# Side-chain replacements in a nanobody against a head decoration protein

The target was the head decoration protein from Deferribacterales.

Target sequence: MATVNGIIGHQTVTDKSVIDDRHPAVIRFKQFKADNGTIPAGEIVALDANGYVVSYDPASAATEATPVGVCIMDTDTSKDTIGNVVVHGTVIGKNLLTNGTASKPEETAALEANTLIWSF

Starting nanobody, numbered sequentially: EVQLVESGGGLVQPGRSLTLSCAASGFTVSNYPMGWYRQAPGKQRELVAAIRGGFVDYADSVKGRFTISRDNAKNSIYLQMNSLRPEDTALYYCARILPVIGDYELVWGQGTQVTVSS

The two are predicted to dock like this:
């Protein structure tokens, strides 16, 4: 059974699926940086200098280089600044994104090293 | 005891240059991401520049004008600020970034004031 939080309600199958069913996922509402584009489902995310959710950037010298979770639904930050982030559990590794493109092994490893999330 | 001490701020005219210094003690600067942040009155704190291993980052508003550097022998980081503008006026902080599970922790210095006015 796919894990969803109560705020998402009944989750239906979409073009992308983030949560792997091997373990229940812990999903938290988090504040996203406003007017920062659409953060796609599967995007590995980090925090900016003010603690707002942004895309993980492995080339960043700052806080954006430290993954904190995975975005589970496309989040248009021009409309909503609150989005759902997996902070613990298992995710589908082939569906992980870094800056909108398929995550490389080292990026997936950074996620696993800095969170309680594992990819399969 | 972890400490960061900023220096080099002051009052300068637009177009001039300043160098900020940050001396660290209680840890080795090359082992952590380090950054310069600033906060102007009534505004949110923003990253100005950061250095981590071979990576550097700059805020868009300072690219081409500011340069961050690290001197491991002096356990210090610097911010060279050229072509200063009134909007660069702020309290500038040196910070150590410490990744923790699902978050980060910052250790701040007390800051050094930079004021750019004619």
């Amino acid at each position: 059974m796919a894990t969803v939080n109560g705020i998402i309600g009944h989750q239906t199958v979409t073009d992308k699926s983030v949560i792997d069913d091997r373990h229940p996922a812990v999903i938290r509402f988090k504040q996203f940086k406003a007017d920062n584009g659409t953060i796609p489902a599967g995007e590995i995310v980090a925090l900016d200098a003010n603690g707002y959710v942004v895309s993980y950037d492995p080339a960043s010298a700052a806080t954006e280089a430290t993954p904190v979770g995975v975005c589970i639904m496309d989040t248009d930050t021009s409309k909503d600044t609150i989005g759902n982030v997996v902070v613990h559990g298992t995710v589908i590794g082939k569906n992980l994104l870094t800056n909108g493109t398929a995550s490389k092994p080292e990026e997936t490893a950074a996620l696993e090293a800095n969170t309680l999330i594992w990819s399969f | 005891e972890v400490q960061l001490v900023e220096s080099g701020g002051g009052l300068v005219q637009p177009g001039r240059s300043l160098t900020l210094s940050c001396a660290a003690s209680g840890f080795t600067v090359s082992n952590y991401p380090m950054g310069w942040y600033r906060q102007a009155p009534g505004k949110q704190r923003e990253l100005v520049a950061a250095i981590r291993g071979g990576f550097v980052d700059y805020a868009d508003s300072v690219k081409g004008r500011f340069t961050i550097s690290r001197d491991n022998a002096k356990n210090s980081i610097y911010l060279q600020m050229n072509s200063l503008r009134p909007e660069d006026t702020a309290l500038y902080y040196c910070a150590r970034i410490l990744p923790v599970i699902g978050d980060y922790e910052l250790v701040w210095g007390q800051g050094t004031q930079v004021t750019v006015s004619s």

All structures and binding effects were computed rather than measured.

1. According to the prediction, Gly102→His in CDR3 made the binder worse at holding the target. The glycine had formed a backbone-to-backbone hydrogen bond with target Asn114, and the candidate had no reliable pose. A side chain may have crowded this close approach, and the starting sequence remained the working design.

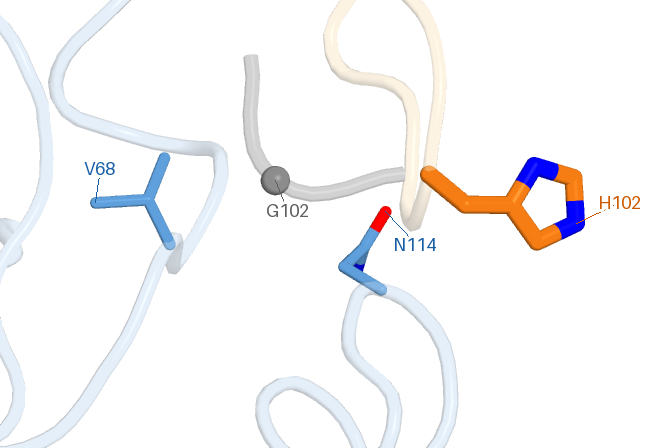
Gly102→His near target Val68 and Asn114, overlaid on the earlier pose, with the old residue gray, the new orange and the target's blue. In every panel, a dashed line is a polar contact in that particular model; the text goes by what most predictions agree on, which may be fewer bonds.

2. With Phe55→Gly in CDR2 and Ile97→Val in CDR3, the binder was expected to grip more loosely than the working design. Phe55 had rested on target Ala59 and Ala61, and Ile97 on target Ala62 and Thr63. Both replacements removed nonpolar surface, but the pose was uncertain and their effects could not be separated.

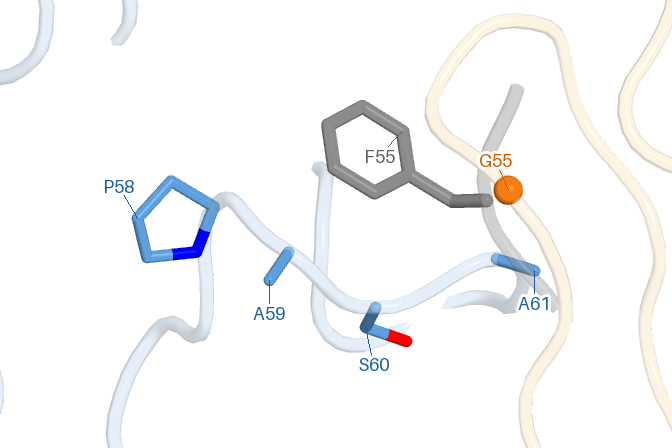
Phe55→Gly, overlaid on the earlier pose, beside target Pro58 to Ala61.

3. Introduced together into CDR3, Ile101→Leu and Gly102→Leu loosened predicted binding. Ile101 had lain against target Leu116, next to the glycine's backbone bond. The candidate could not be placed reliably, though the result again suggested little room at position 102.

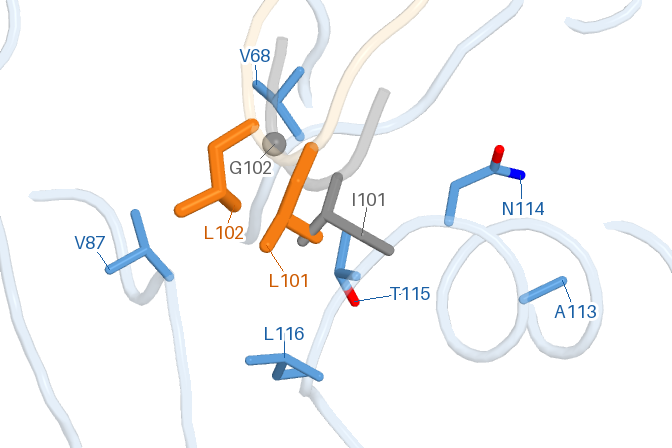
Ile101→Leu and Gly102→Leu near target Val68, Asn114 and Leu116.

4. The binder with Ala50→Ser in CDR2 and Tyr104→His in CDR3 was predicted to bind less avidly than the working design. Ala50 had sat against target Ala61 and Ala62, while Tyr104 had contacted target Leu47 and Thr63 and hydrogen-bonded to the target backbone at Asp48 and Ala49. No dependable pose emerged. A hydroxyl may have suited the alanine patch poorly, but serine was never tested alone.

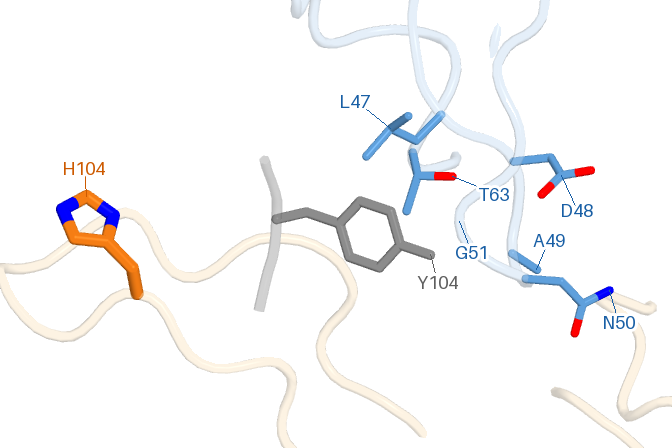
Tyr104→His, overlaid on the earlier pose, near target Leu47 to Gly51 and Thr63.

5. The Ile101→His candidate bound worse in the prediction. Its contacts were uncertain, but exchanging an aliphatic side chain for a polar ring plausibly weakened the hydrophobic contact between CDR3 and target Leu116.

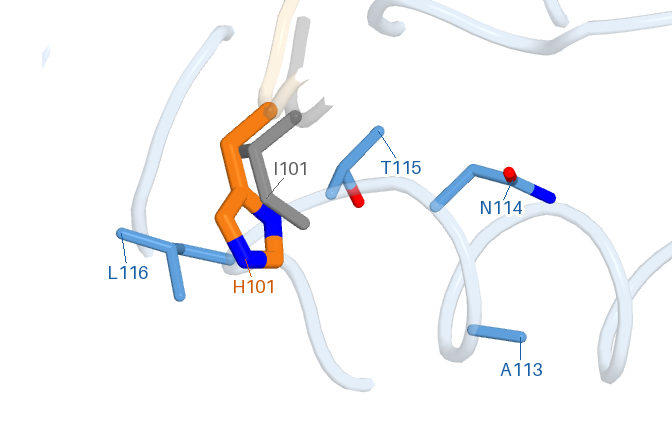
Ile101→His beside target Ala113 to Leu116.

6. With Asp103→Gly in CDR3, the modelled interface was likely better than that of the working design. Both residues only grazed target Leu47, Thr66 and Val68, so removing a charge from this largely nonpolar patch may have helped. Binder Tyr104 gained packing against target Asp48 and Ala49 and a hydrogen bond to the backbone of target Gly51. Meanwhile, binder Phe55 lost its packing against target Ala59 and Ala61, as did binder Asp57 against target Ser60. This candidate became the working design.

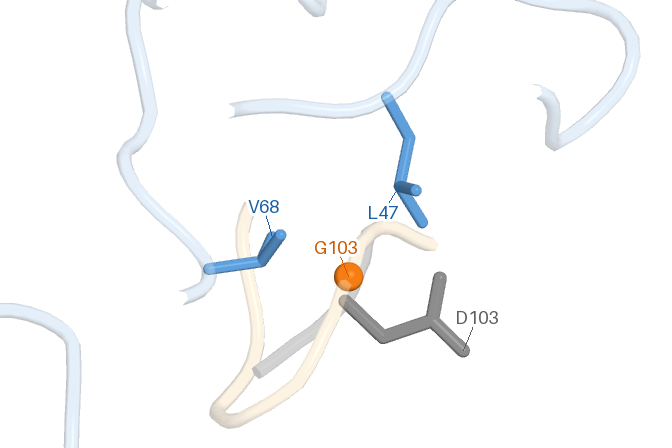
Asp103→Gly near target Leu47 and Val68.

7. In the prediction, Gly53→Asp and Phe55→Lys in CDR2 made the binder better at holding the target. Position 53 had no stable contact before or after. Lys55 hydrogen-bonded to the backbone of target Pro58, whereas phenylalanine had only brushed target Ala61. Binder Asp57 gained a bond to the backbone of target Ala61, and binder Arg52 lost one to that of target Ser60. Lysine's amine suited a backbone carbonyl, but neither replacement could be credited alone, and both were carried forward.

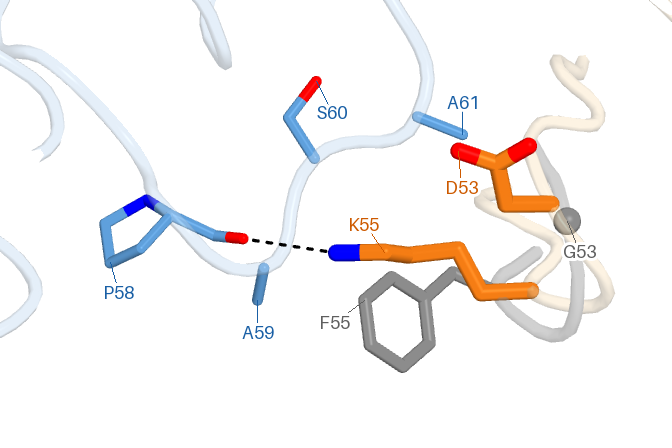
Gly53→Asp and Phe55→Lys with target Pro58 to Ala61.

8. Once Ala50→Glu and Lys55→Ile were made in CDR2, the binder was expected to grip far more loosely than the working design. No trustworthy pose was found. Glutamate probably brought too much bulk and charge against target Ala61 and Ala62, and isoleucine could not reproduce the lysine's bond to target Pro58.

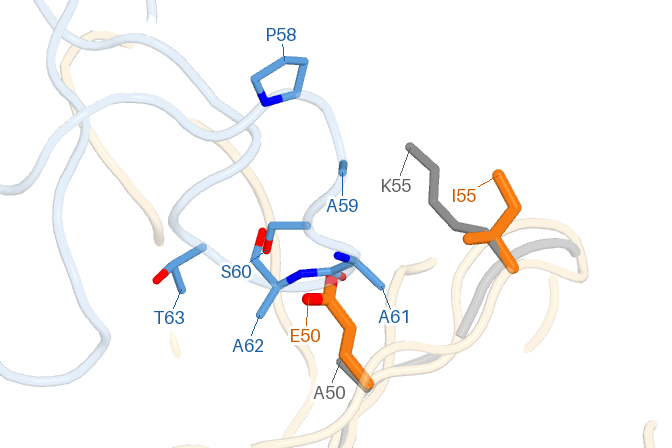
Ala50→Glu and Lys55→Ile, overlaid on the earlier pose, beside target Pro58 to Thr63.

9. Built into the working design, Gly54→Asp left predicted binding about the same. Neither residue made a lasting contact, so this CDR2 position presumably lay too far from the target for the charge to matter. The replacement was not kept.

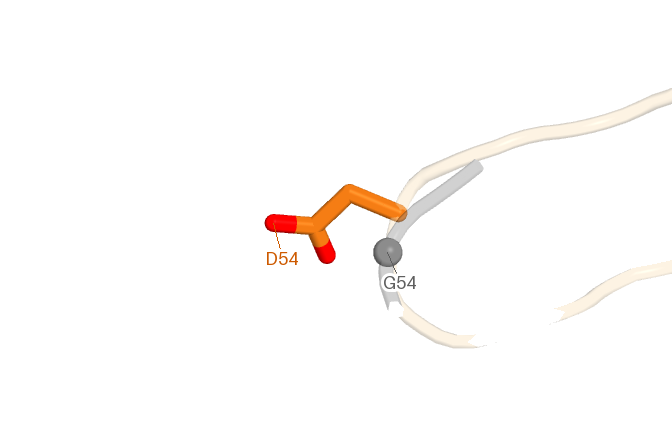
Gly54→Asp, with no target residue near enough to be drawn.

10. The binder with Val100→Ser and Tyr104→Asn in CDR3 was predicted to bind far less avidly. Val100 had merely skimmed target Asn114, but Tyr104 had packed against target Leu47, Asp48, Ala49 and Thr63 and bonded to the nearby backbone. Losing the ring was a plausible cause, although the paired change and an uncertain pose left this unproven.

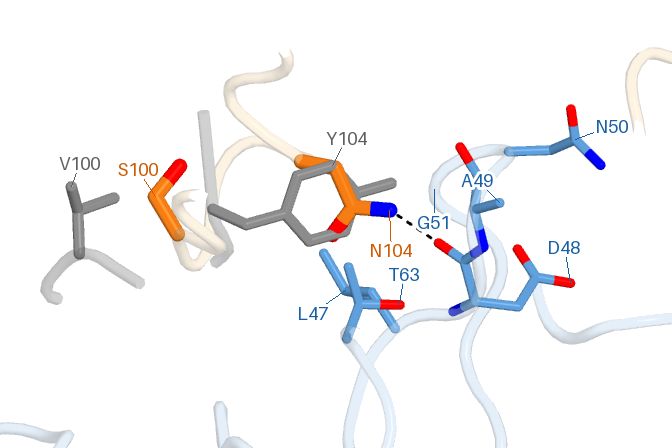
Val100→Ser and Tyr104→Asn with target Leu47 to Gly51 and Thr63.

11. The candidate carrying Ile101→Ser and Gly103→Ile in CDR3 bound far worse in the computation, and its placement was unreliable. Serine may have given up the packing of Ile101 against target Asn114 and Thr115, while a branched side chain at 103 may have crowded target Leu47 and Val68.

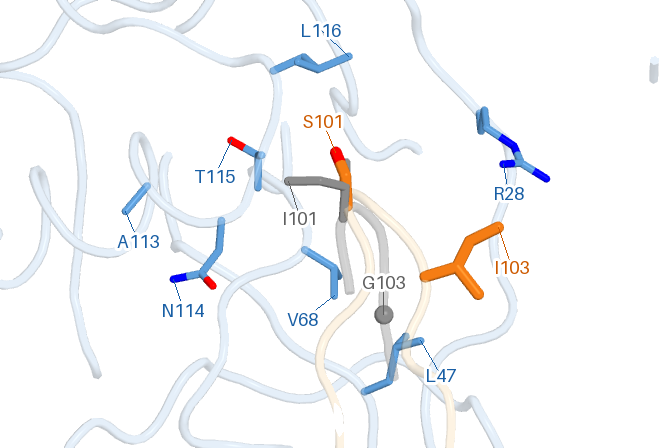
Ile101→Ser and Gly103→Ile near target Leu47, Val68 and Ala113 to Leu116.

12. With Lys55→Asn and Asp57→Tyr in CDR2, the modelled interface was likely far worse than that of the working design. Asp57 had hydrogen-bonded to target Ser60 and the backbone of target Ala61. Although the new contacts were unresolved, a bulky ring seemed a poor substitute for that compact carboxylate, and asparagine may have been too short to reach target Pro58.

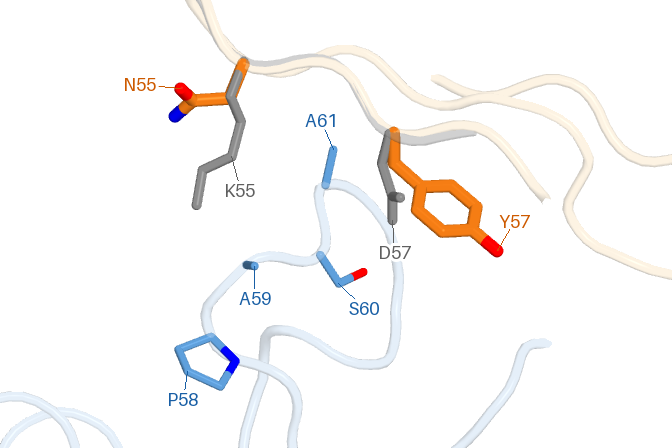
Lys55→Asn and Asp57→Tyr, overlaid on the earlier pose, beside target Pro58 to Ala61.

13. According to the prediction, Gly103→Asn and Tyr104→His in CDR3 improved the binder's hold on the target. Asn103, like glycine, only grazed target Leu47, Thr66 and Val68. His104 stayed against target Leu47 and Thr63 but lost the tyrosine's other packing and its hydrogen bonds, while binder Gly102 recovered its backbone bond to target Asn114. The loop may have settled more favorably, though the contacts did not fully explain the gain. Both replacements entered the working design.

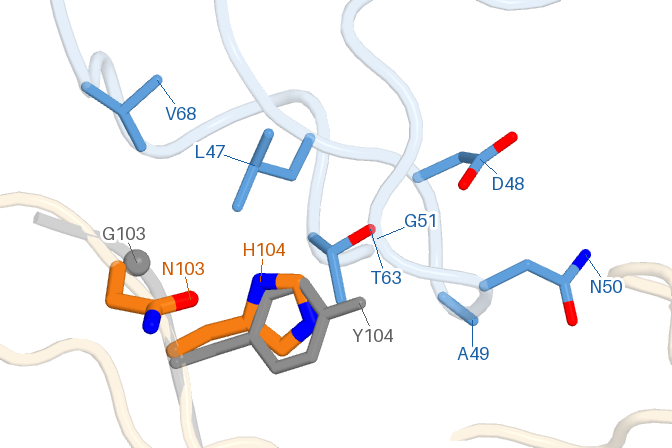
Gly103→Asn and Tyr104→His near target Leu47 to Gly51, Thr63 and Val68.

14. After Asp57→Met in CDR2 and Ile101→Thr in CDR3, the binder was expected to grip far more loosely. The candidate lacked a reliable pose. Methionine could not mimic the aspartate's bonds to target Ser60 and Ala61, and threonine offered less nonpolar surface to target Asn114, Thr115 and Leu116. Either loss could have contributed.

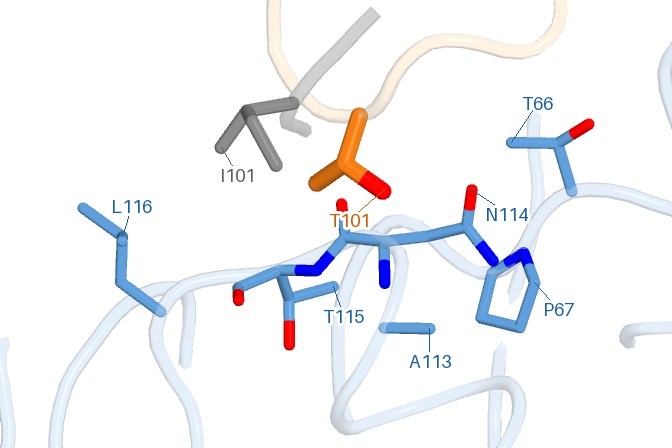
Ile101→Thr, overlaid on the earlier pose, near target Thr66 and Ala113 to Leu116.

15. Introduced into CDR3, Val100→Leu and His104→Tyr roughly preserved predicted binding. Leu100 made only glancing contact with target Thr66 and Asn114. Tyr104 restored packing against target Asp48 and Ala49 and hydrogen bonds to the target backbone at Asp48, Ala49 and Gly51. These extra contacts brought no evident advantage, suggesting that the packing shared by both rings mattered more. Neither replacement was retained.

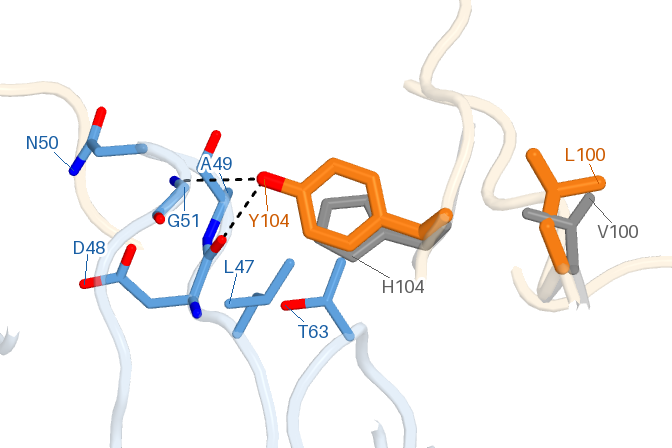
Val100→Leu and His104→Tyr with target Leu47 to Gly51 and Thr63.

16. The binder with Asn103→Tyr in CDR3 was predicted to bind far less avidly than the working design. Tyrosine still brushed target Leu47 and Val68 and lost only a marginal contact with target Thr66, too little to explain the decline. The large ring may have disturbed the loop's shape.

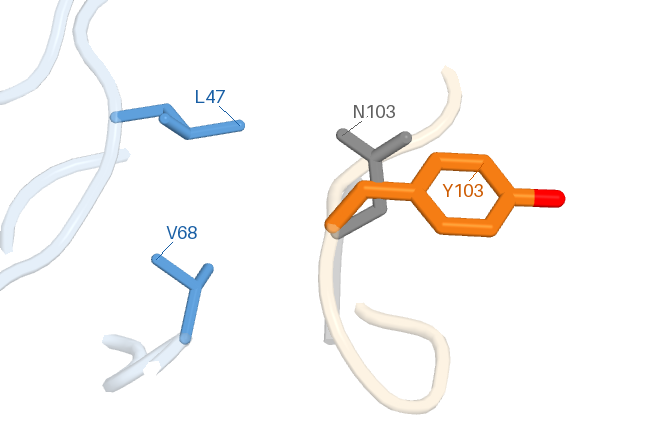
Asn103→Tyr near target Leu47 and Val68.

17. The Lys55→Tyr candidate was computed to bind about as well as the working design. This CDR2 position exchanged a bond to target Pro58 and packing against target Ala61 for light contacts along that stretch. The lysine's bond therefore appeared dispensable, although the working design was left unchanged.

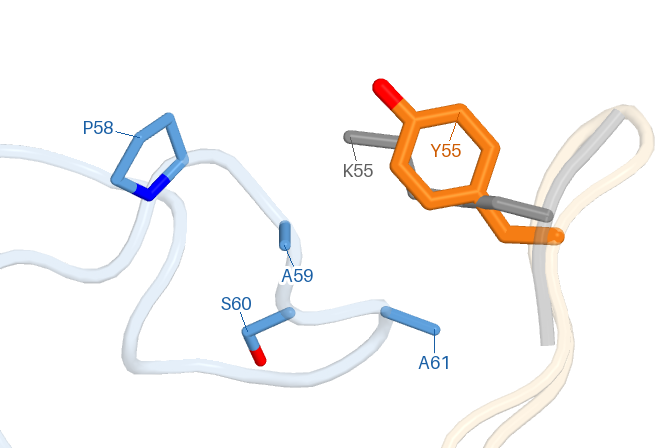
Lys55→Tyr beside target Pro58 to Ala61.

The best design overall was candidate 13, which differed from the start by Gly53→Asp, Phe55→Lys, Asp103→Asn and Tyr104→His. It was predicted to bind far better than the starting nanobody, with moderate confidence in the modelled interface.

Final sequence: EVQLVESGGGLVQPGRSLTLSCAASGFTVSNYPMGWYRQAPGKQRELVAAIRDGKVDYADSVKGRFTISRDNAKNSIYLQMNSLRPEDTALYYCARILPVIGNHELVWGQGTQVTVSS

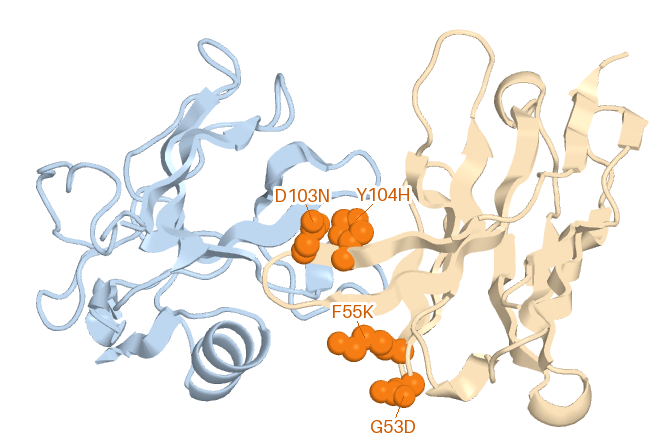
The final complex, with the target pale blue, the binder pale orange and side chains that differ from the start as orange spheres.

The predictions favored a CDR2 with a small alanine at 50 against target Ala61 and Ala62, and a hydrogen-bonding aspartate at 57 for target Ser60 and Ala61. Binder position 55 accepted lysine or tyrosine, and 54 tolerated aspartate. In CDR3 they favored isoleucine at 101 against target Asn114 to Leu116, glycine at 102, a compact uncharged residue at 103, and histidine or tyrosine at 104 against target Leu47 and Thr63. Binder Arg52, Ile97, Pro99 and Leu106, with framework Tyr37, Gln44, Arg45, Leu47 and Trp108, completed the interface, though none was varied alone. The predictions disfavored histidine at 101 or 102 and aspartate or tyrosine at 103. Less directly, paired replacements argued against polar or charged groups at 50, small polar residues at 101, leucine at 102, isoleucine at 103, and loss of either the carboxylate at 57 or the ring at 104.